Tuning a minibinder against a Nif11 domain

The target was a Nif11 domain-containing protein from Bacteroidales, or possibly one domain of it, with this sequence: MSLQNAIHFISKVDSDADFRKSCYVCKSQSELQELLKKLDMSFSSDEIEDAFNVLELKCQTYEQAGRVHEVKAWFTLFRKD

The starting design was a helical minibinder of 66 residues: NELEDFLANISEEEEKVIKEKIQILKNFANNTDDKDKKIIAFEAAFSLLKLLRLIRVAKLKKKAKQ

This is the structural model for those sequences.
Amino acid sequence: MSLQNAIHFISKVDSDADFRKSCYVCKSQSELQELLKKLDMSFSSDEIEDAFNVLELKCQTYEQAGRVHEVKAWFTLFRKD
Amino acid sequence: NELEDFLANISEEEEKVIKEKIQILKNFANNTDDKDKKIIAFEAAFSLLKLLRLIRVAKLKKKAKQ
Repeated sequence: MSLQNAIHFISKVDSDADFRKSCYVCKSQSELQELLKKLDMSFSSDEIEDAFNVLELKCQTYEQAGRVHEVKAWFTLFRKD
Repeated sequence: NELEDFLANISEEEEKVIKEKIQILKNFANNTDDKDKKIIAFEAAFSLLKLLRLIRVAKLKKKAKQ
């Protein structure tokens, strides 16, 4: 688990359609974290929130901020809590 | 440009319809046993999220010019 893993996850969601498809077949967030653990990419809920905050602070354009918010919204598609 | 002008003029009611379609696709994807349909529905929802992002960016850029 790490903040760096969460940042990497956000980048892969944005850039890698096959990765997104692997995520979609998970039936729960627990299954998603098991997949991420196998890929050595797991993170906590605090770490993913921190990752979005760090990336938002680095944004210099509306386009950059929009992409970060887009992935954040994508991640909420999976929330079943 | 013409695309940015089109996007900046999409109404808040039209944005609401897009958000409602995202919710429908999300619910369908989470309730289907068909993996192919699940992938298609989630990717369609993500494409609509990208459209909403493009709309918001275009509106912010237009507002910044005013």

The site on the target was mostly helical. Y24, V25, A73, W74, L77 and F78 offered a hydrophobic surface, with basic R20 and K21 beside it, and the site ran on past acidic E70 to Y62 and E63. The binder laid its third helix along this surface, while its second helix reached target L77. Nothing here was measured: the structures and all effects on binding are a model's predictions.

Each step was made from the running best and compared with it, beginning with the starting design. The first was K50F+L60E, which is expected to reduce affinity sharply. Binder K50 had formed a salt bridge with target E70, and binder L60 had rested against target Y62. The variant could not be placed reliably on the target. Removing a paired charge and putting a charge into a hydrophobic contact were both plausible causes.

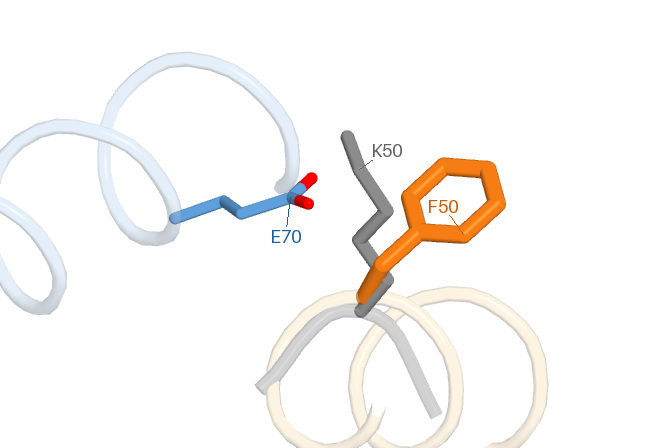
Binder change K50F is shown beside target E70, with the old side chain gray, the new one orange and the target blue. Only one of the repeated predictions is pictured each time, with dashes for its possible hydrogen bonds; a bond that most other predictions lack is treated as absent in the text.

Step two, L3E+K26R, is expected to enhance affinity. Binder position 3 made no lasting target contact in either form. At position 26, lysine had leaned on target L77; arginine kept that contact and added hydrogen bonds to the backbone of target T76 and L77. Arginine's broad head suits backbone carbonyls, a possible explanation, though the changes were not tested separately. Both were carried forward.

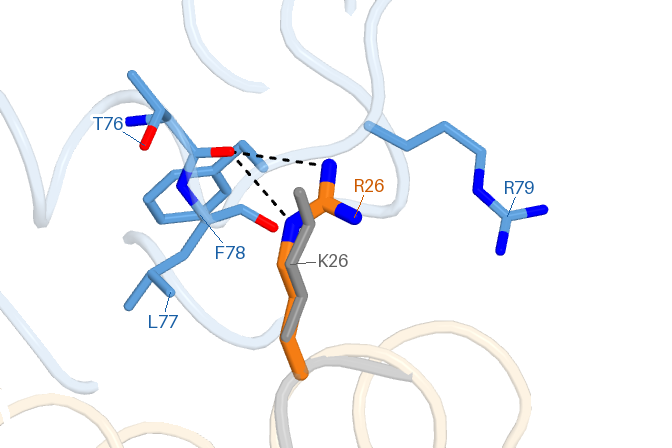
K26R is shown with target T76, L77, F78 and R79.

Next came F42I+F46L+R53S, which is expected to hurt badly. Binder F42 had covered target Y24 and L77, and binder F46 had lain against target R20, E70 and W74. With smaller side chains the binder shifted: I42 met target Y24, W74 and F78, L46 left target R20, and S53 gave up the arginine's contact with target E70. The new packing apparently did not repay those losses.

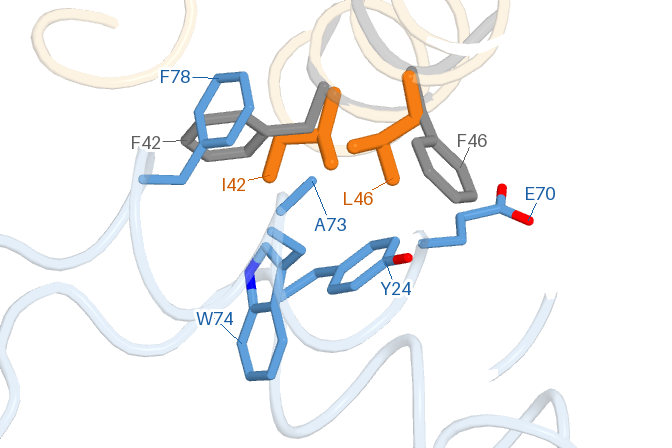
F46L and F42I are shown near target Y24, W74 and F78, with the old binder laid onto the new pose.

In step four, K38L+F42M is expected to reduce affinity greatly. Both binder positions stayed on target Y24, but 38 lost target V25 and 42 lost target L77. The binder's second helix also lost hydrogen bonds to the target backbone. This suggested a looser fit around the hydrophobic surface, without showing which change was responsible.

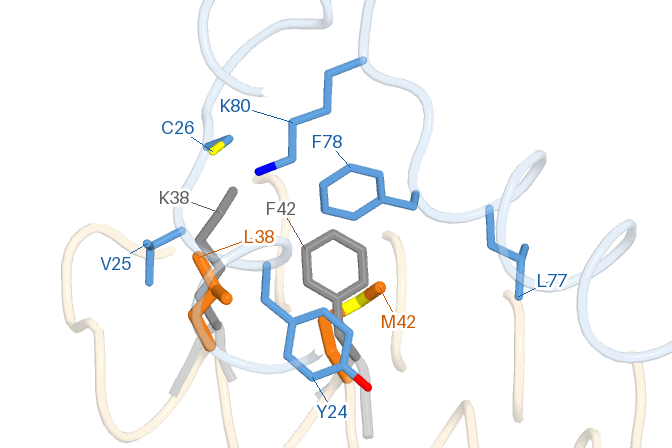
K38L and F42M appear with target Y24, V25 and L77.

Step five introduced E43D+F46L, a pair expected to hurt severely. Binder E43 had made a salt bridge to target R20 and a hydrogen bond to target Y24, next to the packing of binder F46. No dependable complex emerged. Aspartate keeps the charge but has less reach, and leucine lacks a flat ring, so either may have fallen short of its partners.

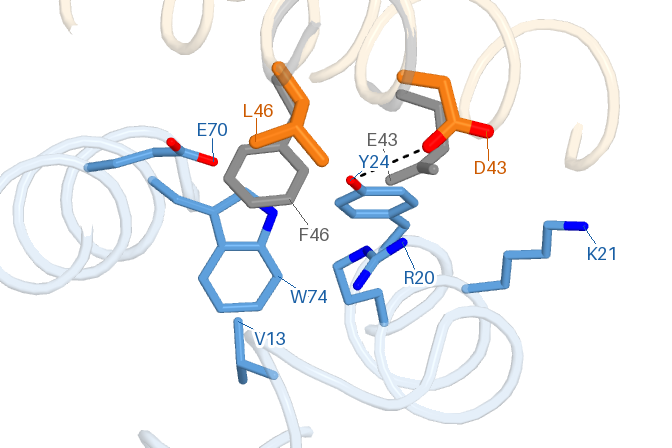
F46L and E43D appear with target R20, Y24, E70 and W74.

R26N+L49R+L60K followed, and is expected to reduce affinity by a wide margin. It replaced the binder arginine that bonded to the target backbone, along with leucines that had touched target A73 and L77 (position 49) and Y62 (position 60). The binder's placement became uncertain. Burying a charge at position 49 would probably be costly, although the other changes may have contributed.

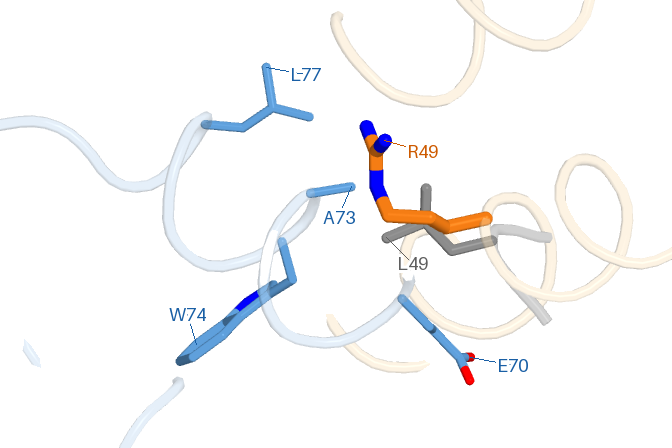
L49R is drawn among target E70, A73, W74 and L77.

The seventh step was L7Y+K38M, and it is expected to help. Binder position 7 had no stable target contact before or after. Binder K38 had touched target Y24 and V25, whereas methionine touched only V25; farther along, binder R53 gained packing against target R67. The contacts did not readily explain the gain. This variant became the running best.

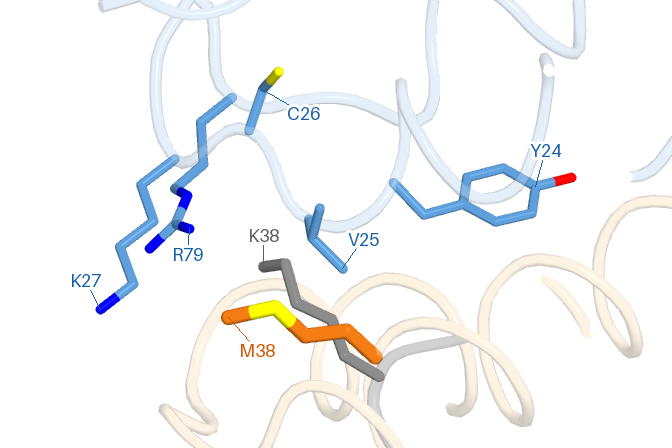
K38M is drawn beside target Y24, V25 and K27.

Step eight combined E43D+L49Y, which is expected to hurt considerably. Binder L49 had been nestled against target A73, W74 and L77, and the variant found no convincing position. Tyrosine may have been too bulky for that spot, while the shorter acid at binder position 43 may again have strained the links to target R20 and Y24.

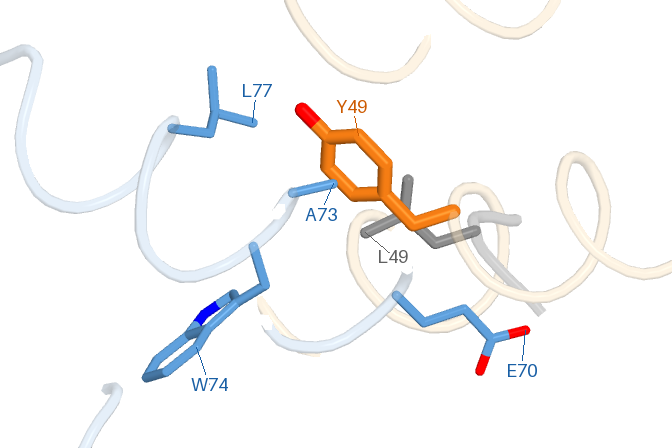
L49Y is shown against target A73, W74 and L77.

Then came A45G+L49S, expected to reduce affinity steeply. Binder A45 and L49 had both contacted target L77, and no trustworthy arrangement was found without them. These changes removed nonpolar surface from the middle of the interface, and glycine tends to destabilize a helix. Either effect could have mattered.

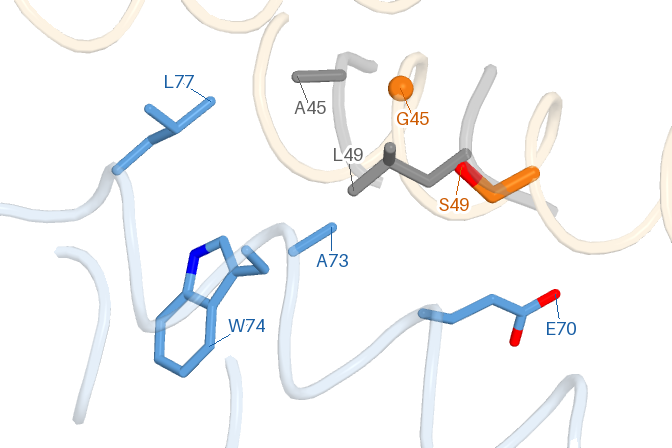
L49S and A45G are shown with target A73, W74 and L77.

F42Y+E43Y, the tenth step, is expected to hurt a great deal. Binder F42 had sat among target Y24, L77 and F78, where an added hydroxyl might lack a partner. Tyrosine at binder position 43 could not keep the salt bridge to target R20. The modelled complex was too uncertain to show new contacts.

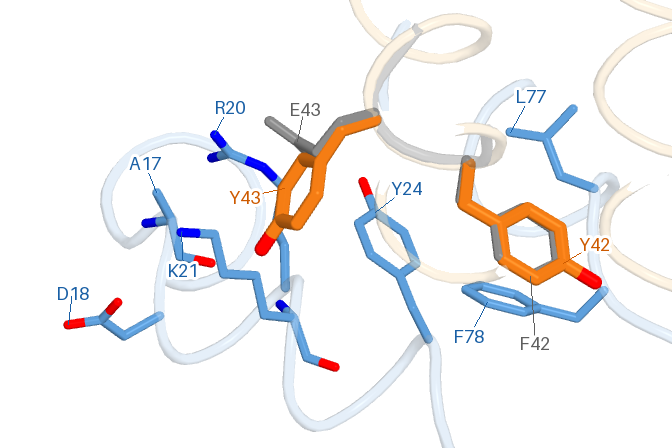
F42Y and E43Y appear near target R20, Y24 and L77, with the variant laid onto the earlier design's pose.

Step eleven made N30F+K35E, and this is expected to reduce affinity markedly. Binder N30 had hydrogen-bonded to the backbone of target L77. Phenylalanine instead lay against target K27 and R79, with a backbone hydrogen bond to K27. Binder position 35 still touched target V25, but binder F42 lost target F78 and binder A45 lost target L77. The charge reversal or the altered packing may have outweighed the new contacts.

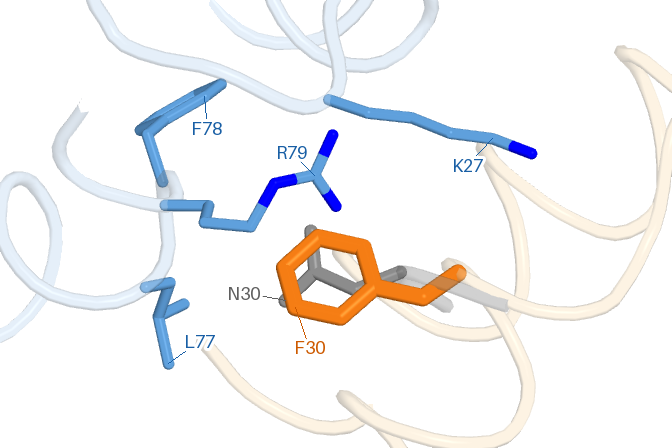
N30F appears with target K27, L77, F78 and R79.

The twelfth step, K35W+R53T+K61W, is expected to hurt heavily. Binder K35 had touched target V25, while binder R53 and K61 had formed salt bridges with target E70 and E63, respectively. The variant had no well-defined binding position, plausibly because neutral replacements could not complement this acidic stretch of the target.

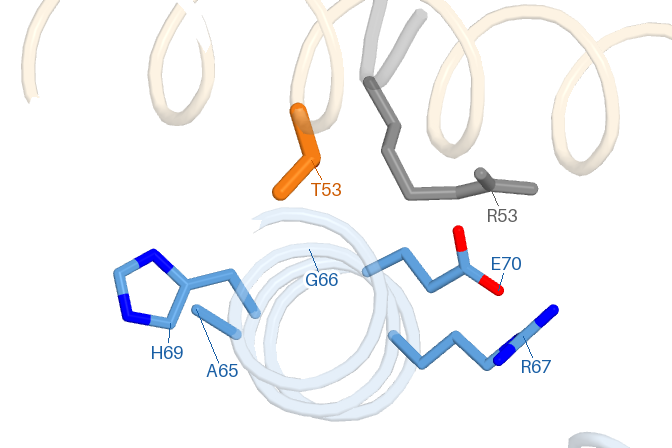
R53T is drawn near target G66, R67 and E70.

E43R+K50H came next and is expected to reduce affinity substantially. Binder E43 had paired with target R20, and binder K50 with target E70. Arginine would bring like charges together, and histidine is shorter than lysine and mostly neutral. That mismatch might explain why the binder could not be docked with any certainty.

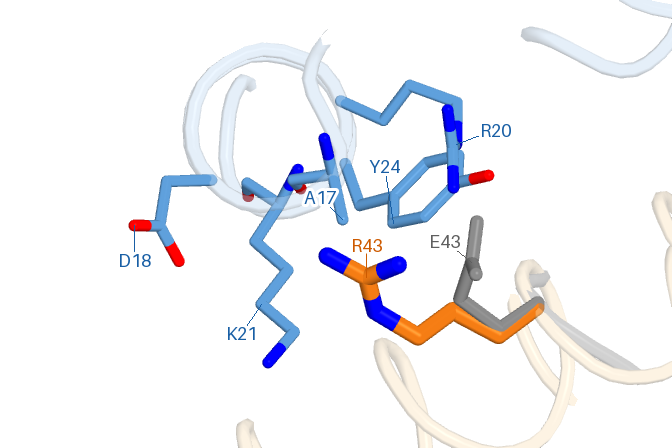
E43R is drawn near target R20, K21 and Y24, with the variant laid onto the earlier design's pose.

At step fourteen the changes were N30W+F42V+E43W, expected to hurt badly. The original binder residues had bonded to the backbone of target L77, covered the hydrophobic surface and paired with target R20, in that order. No reliable complex showed what replaced those contacts. Valine is small and poorly suited to helices, and the tryptophans added bulk, with the one at 43 also removing a charge.

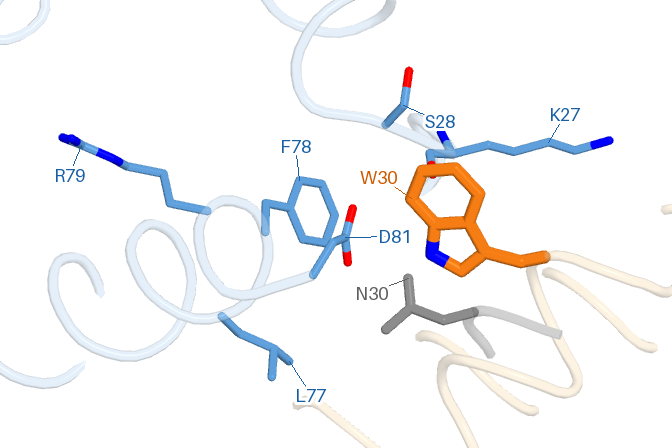
N30W is shown beside target K27, L77, F78 and R79.

Step fifteen brought K16Q+N30F+F42M, which is expected to enhance affinity. Binder position 16 made no persistent target contact either way. Binder F30 traded the asparagine's bond to target L77 for a backbone hydrogen bond to target K27, and settled against K27, L77 and F78. Binder M42 kept target Y24 and L77 but let go of F78. All three changes entered the running best.

Notice that N30F and F42M had each appeared in a variant predicted to be much worse. Perhaps flexible methionine left room for the new ring to take over target F78. The accompanying changes differed too, so that cooperation remained an inference.

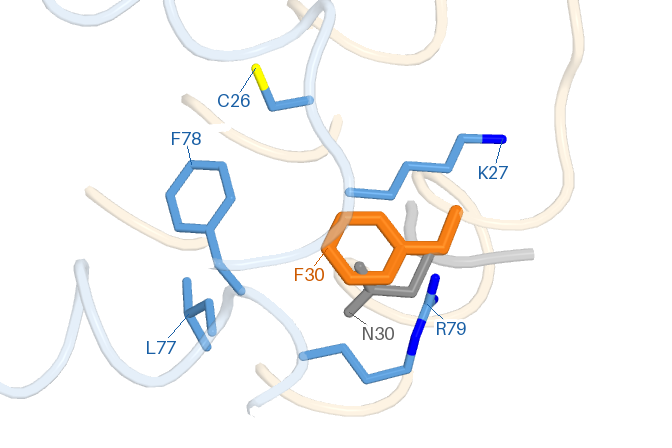
N30F is shown among target C26, K27, L77 and F78.

N31S+R56S, step sixteen, is expected to leave affinity about unchanged. Neither binder position engaged the target consistently, before or after, which fitted the neutral outcome. The serines were not carried forward.

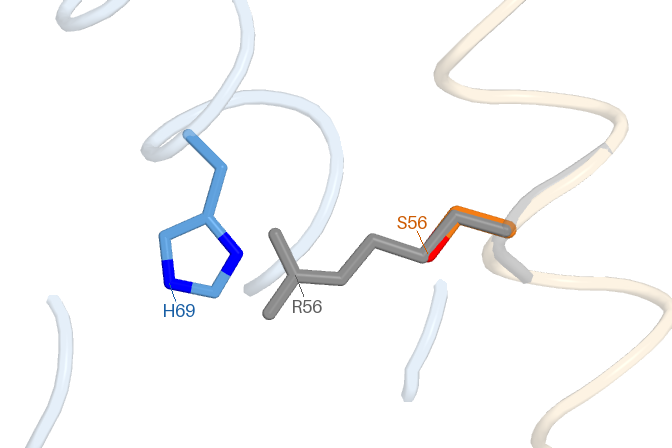
R56S appears with target H69.

Step seventeen was R26W+L60F, expected to reduce affinity strongly. Binder W26 kept the hydrogen bond to the backbone of target L77 and spread onto target Y24 and F78, while binder F60 stayed on target Y62. However, binder F30, M38 and I39 lost target F78, K27 and Y24, respectively. The tryptophan may have won its contacts by crowding out its neighbours.

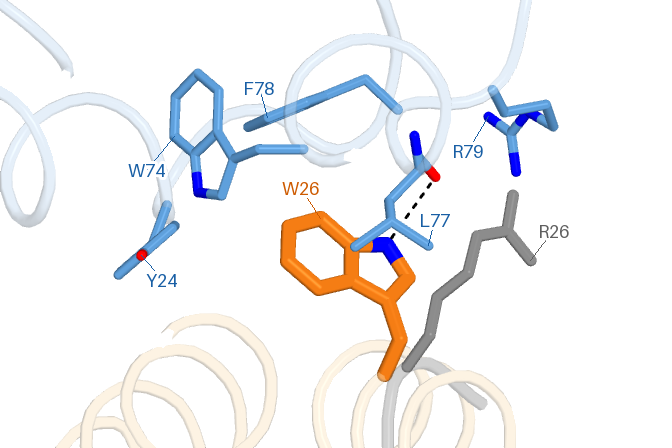
R26W appears among target Y24, W74, L77 and F78.

With F46L+R53Y, step eighteen is expected to hurt greatly. Binder L46 retained target R20 and W74 but lost E70. Binder Y53 hydrogen-bonded to the backbone of target Y62 and G66, yet the arginine's salt bridge to target E70 was gone. Both positions had thus let go of E70, and the new bonds seemingly could not compensate.

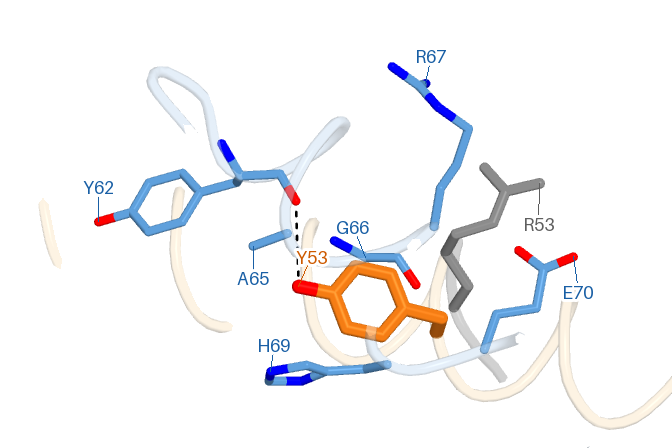
R53Y is drawn with target Y62, G66, H69 and E70.

Step nineteen tried F46V+L60A, which is expected to reduce affinity sharply. Binder V46 touched target Y24 in place of R20, E70 and W74, while binder A60 still reached target Y62. Binder E43 switched its salt bridge from target R20 to K21. Valine probably could not fill the space left by the ring, though the smaller residue at 60 may also have mattered.

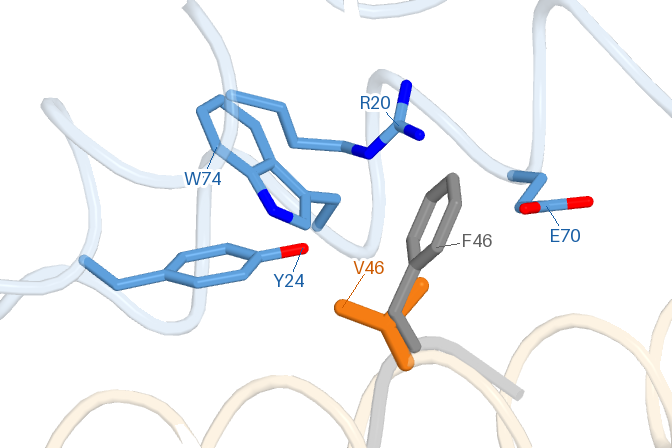
F46V is drawn with target R20, Y24, E70 and W74.

The overall best was therefore the design from step fifteen. It carried L3E+L7Y+K16Q+K26R+N30F+K38M+F42M, a set expected to enhance affinity greatly over the start, and its interface was predicted with confidence. Its sequence was: NEEEDFYANISEEEEQVIKEKIQILRNFAFNTDDKDKMIIAMEAAFSLLKLLRLIRVAKLKKKAKQ

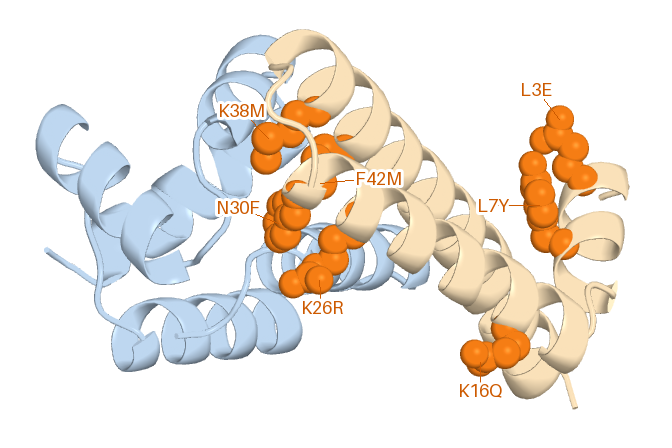
The whole final complex is shown with the target pale blue, the binder pale orange and side chains that differ from the start as orange spheres.

So what did this target want from a binder? The predictions favored a third helix with a hydrophobic middle: binder F46 against target R20, E70 and W74, binder L49 against target A73 and W74, and binder M38, I39 and M42 around target Y24. They favored matching charges alongside, with binder E43 facing target R20, binder K50 and R53 facing target E70, and binder K61 facing target E63. Binder L60 covered target Y62 at the far end. On the second helix, they favored arginine at 26 for the backbone of target L77, and phenylalanine at 30 when accompanied by methionine at 42.

They disfavored variants that shortened or removed the binder's acid at 43, shrank the ring at 46, replaced the leucines at 49 or 60, or gave up the positive charges facing target E70. Since every change came with others, these preferences rested on combinations. Extra bulk and new contacts were not enough, and the predictions favored additions that left the central packing and its surrounding charges in place.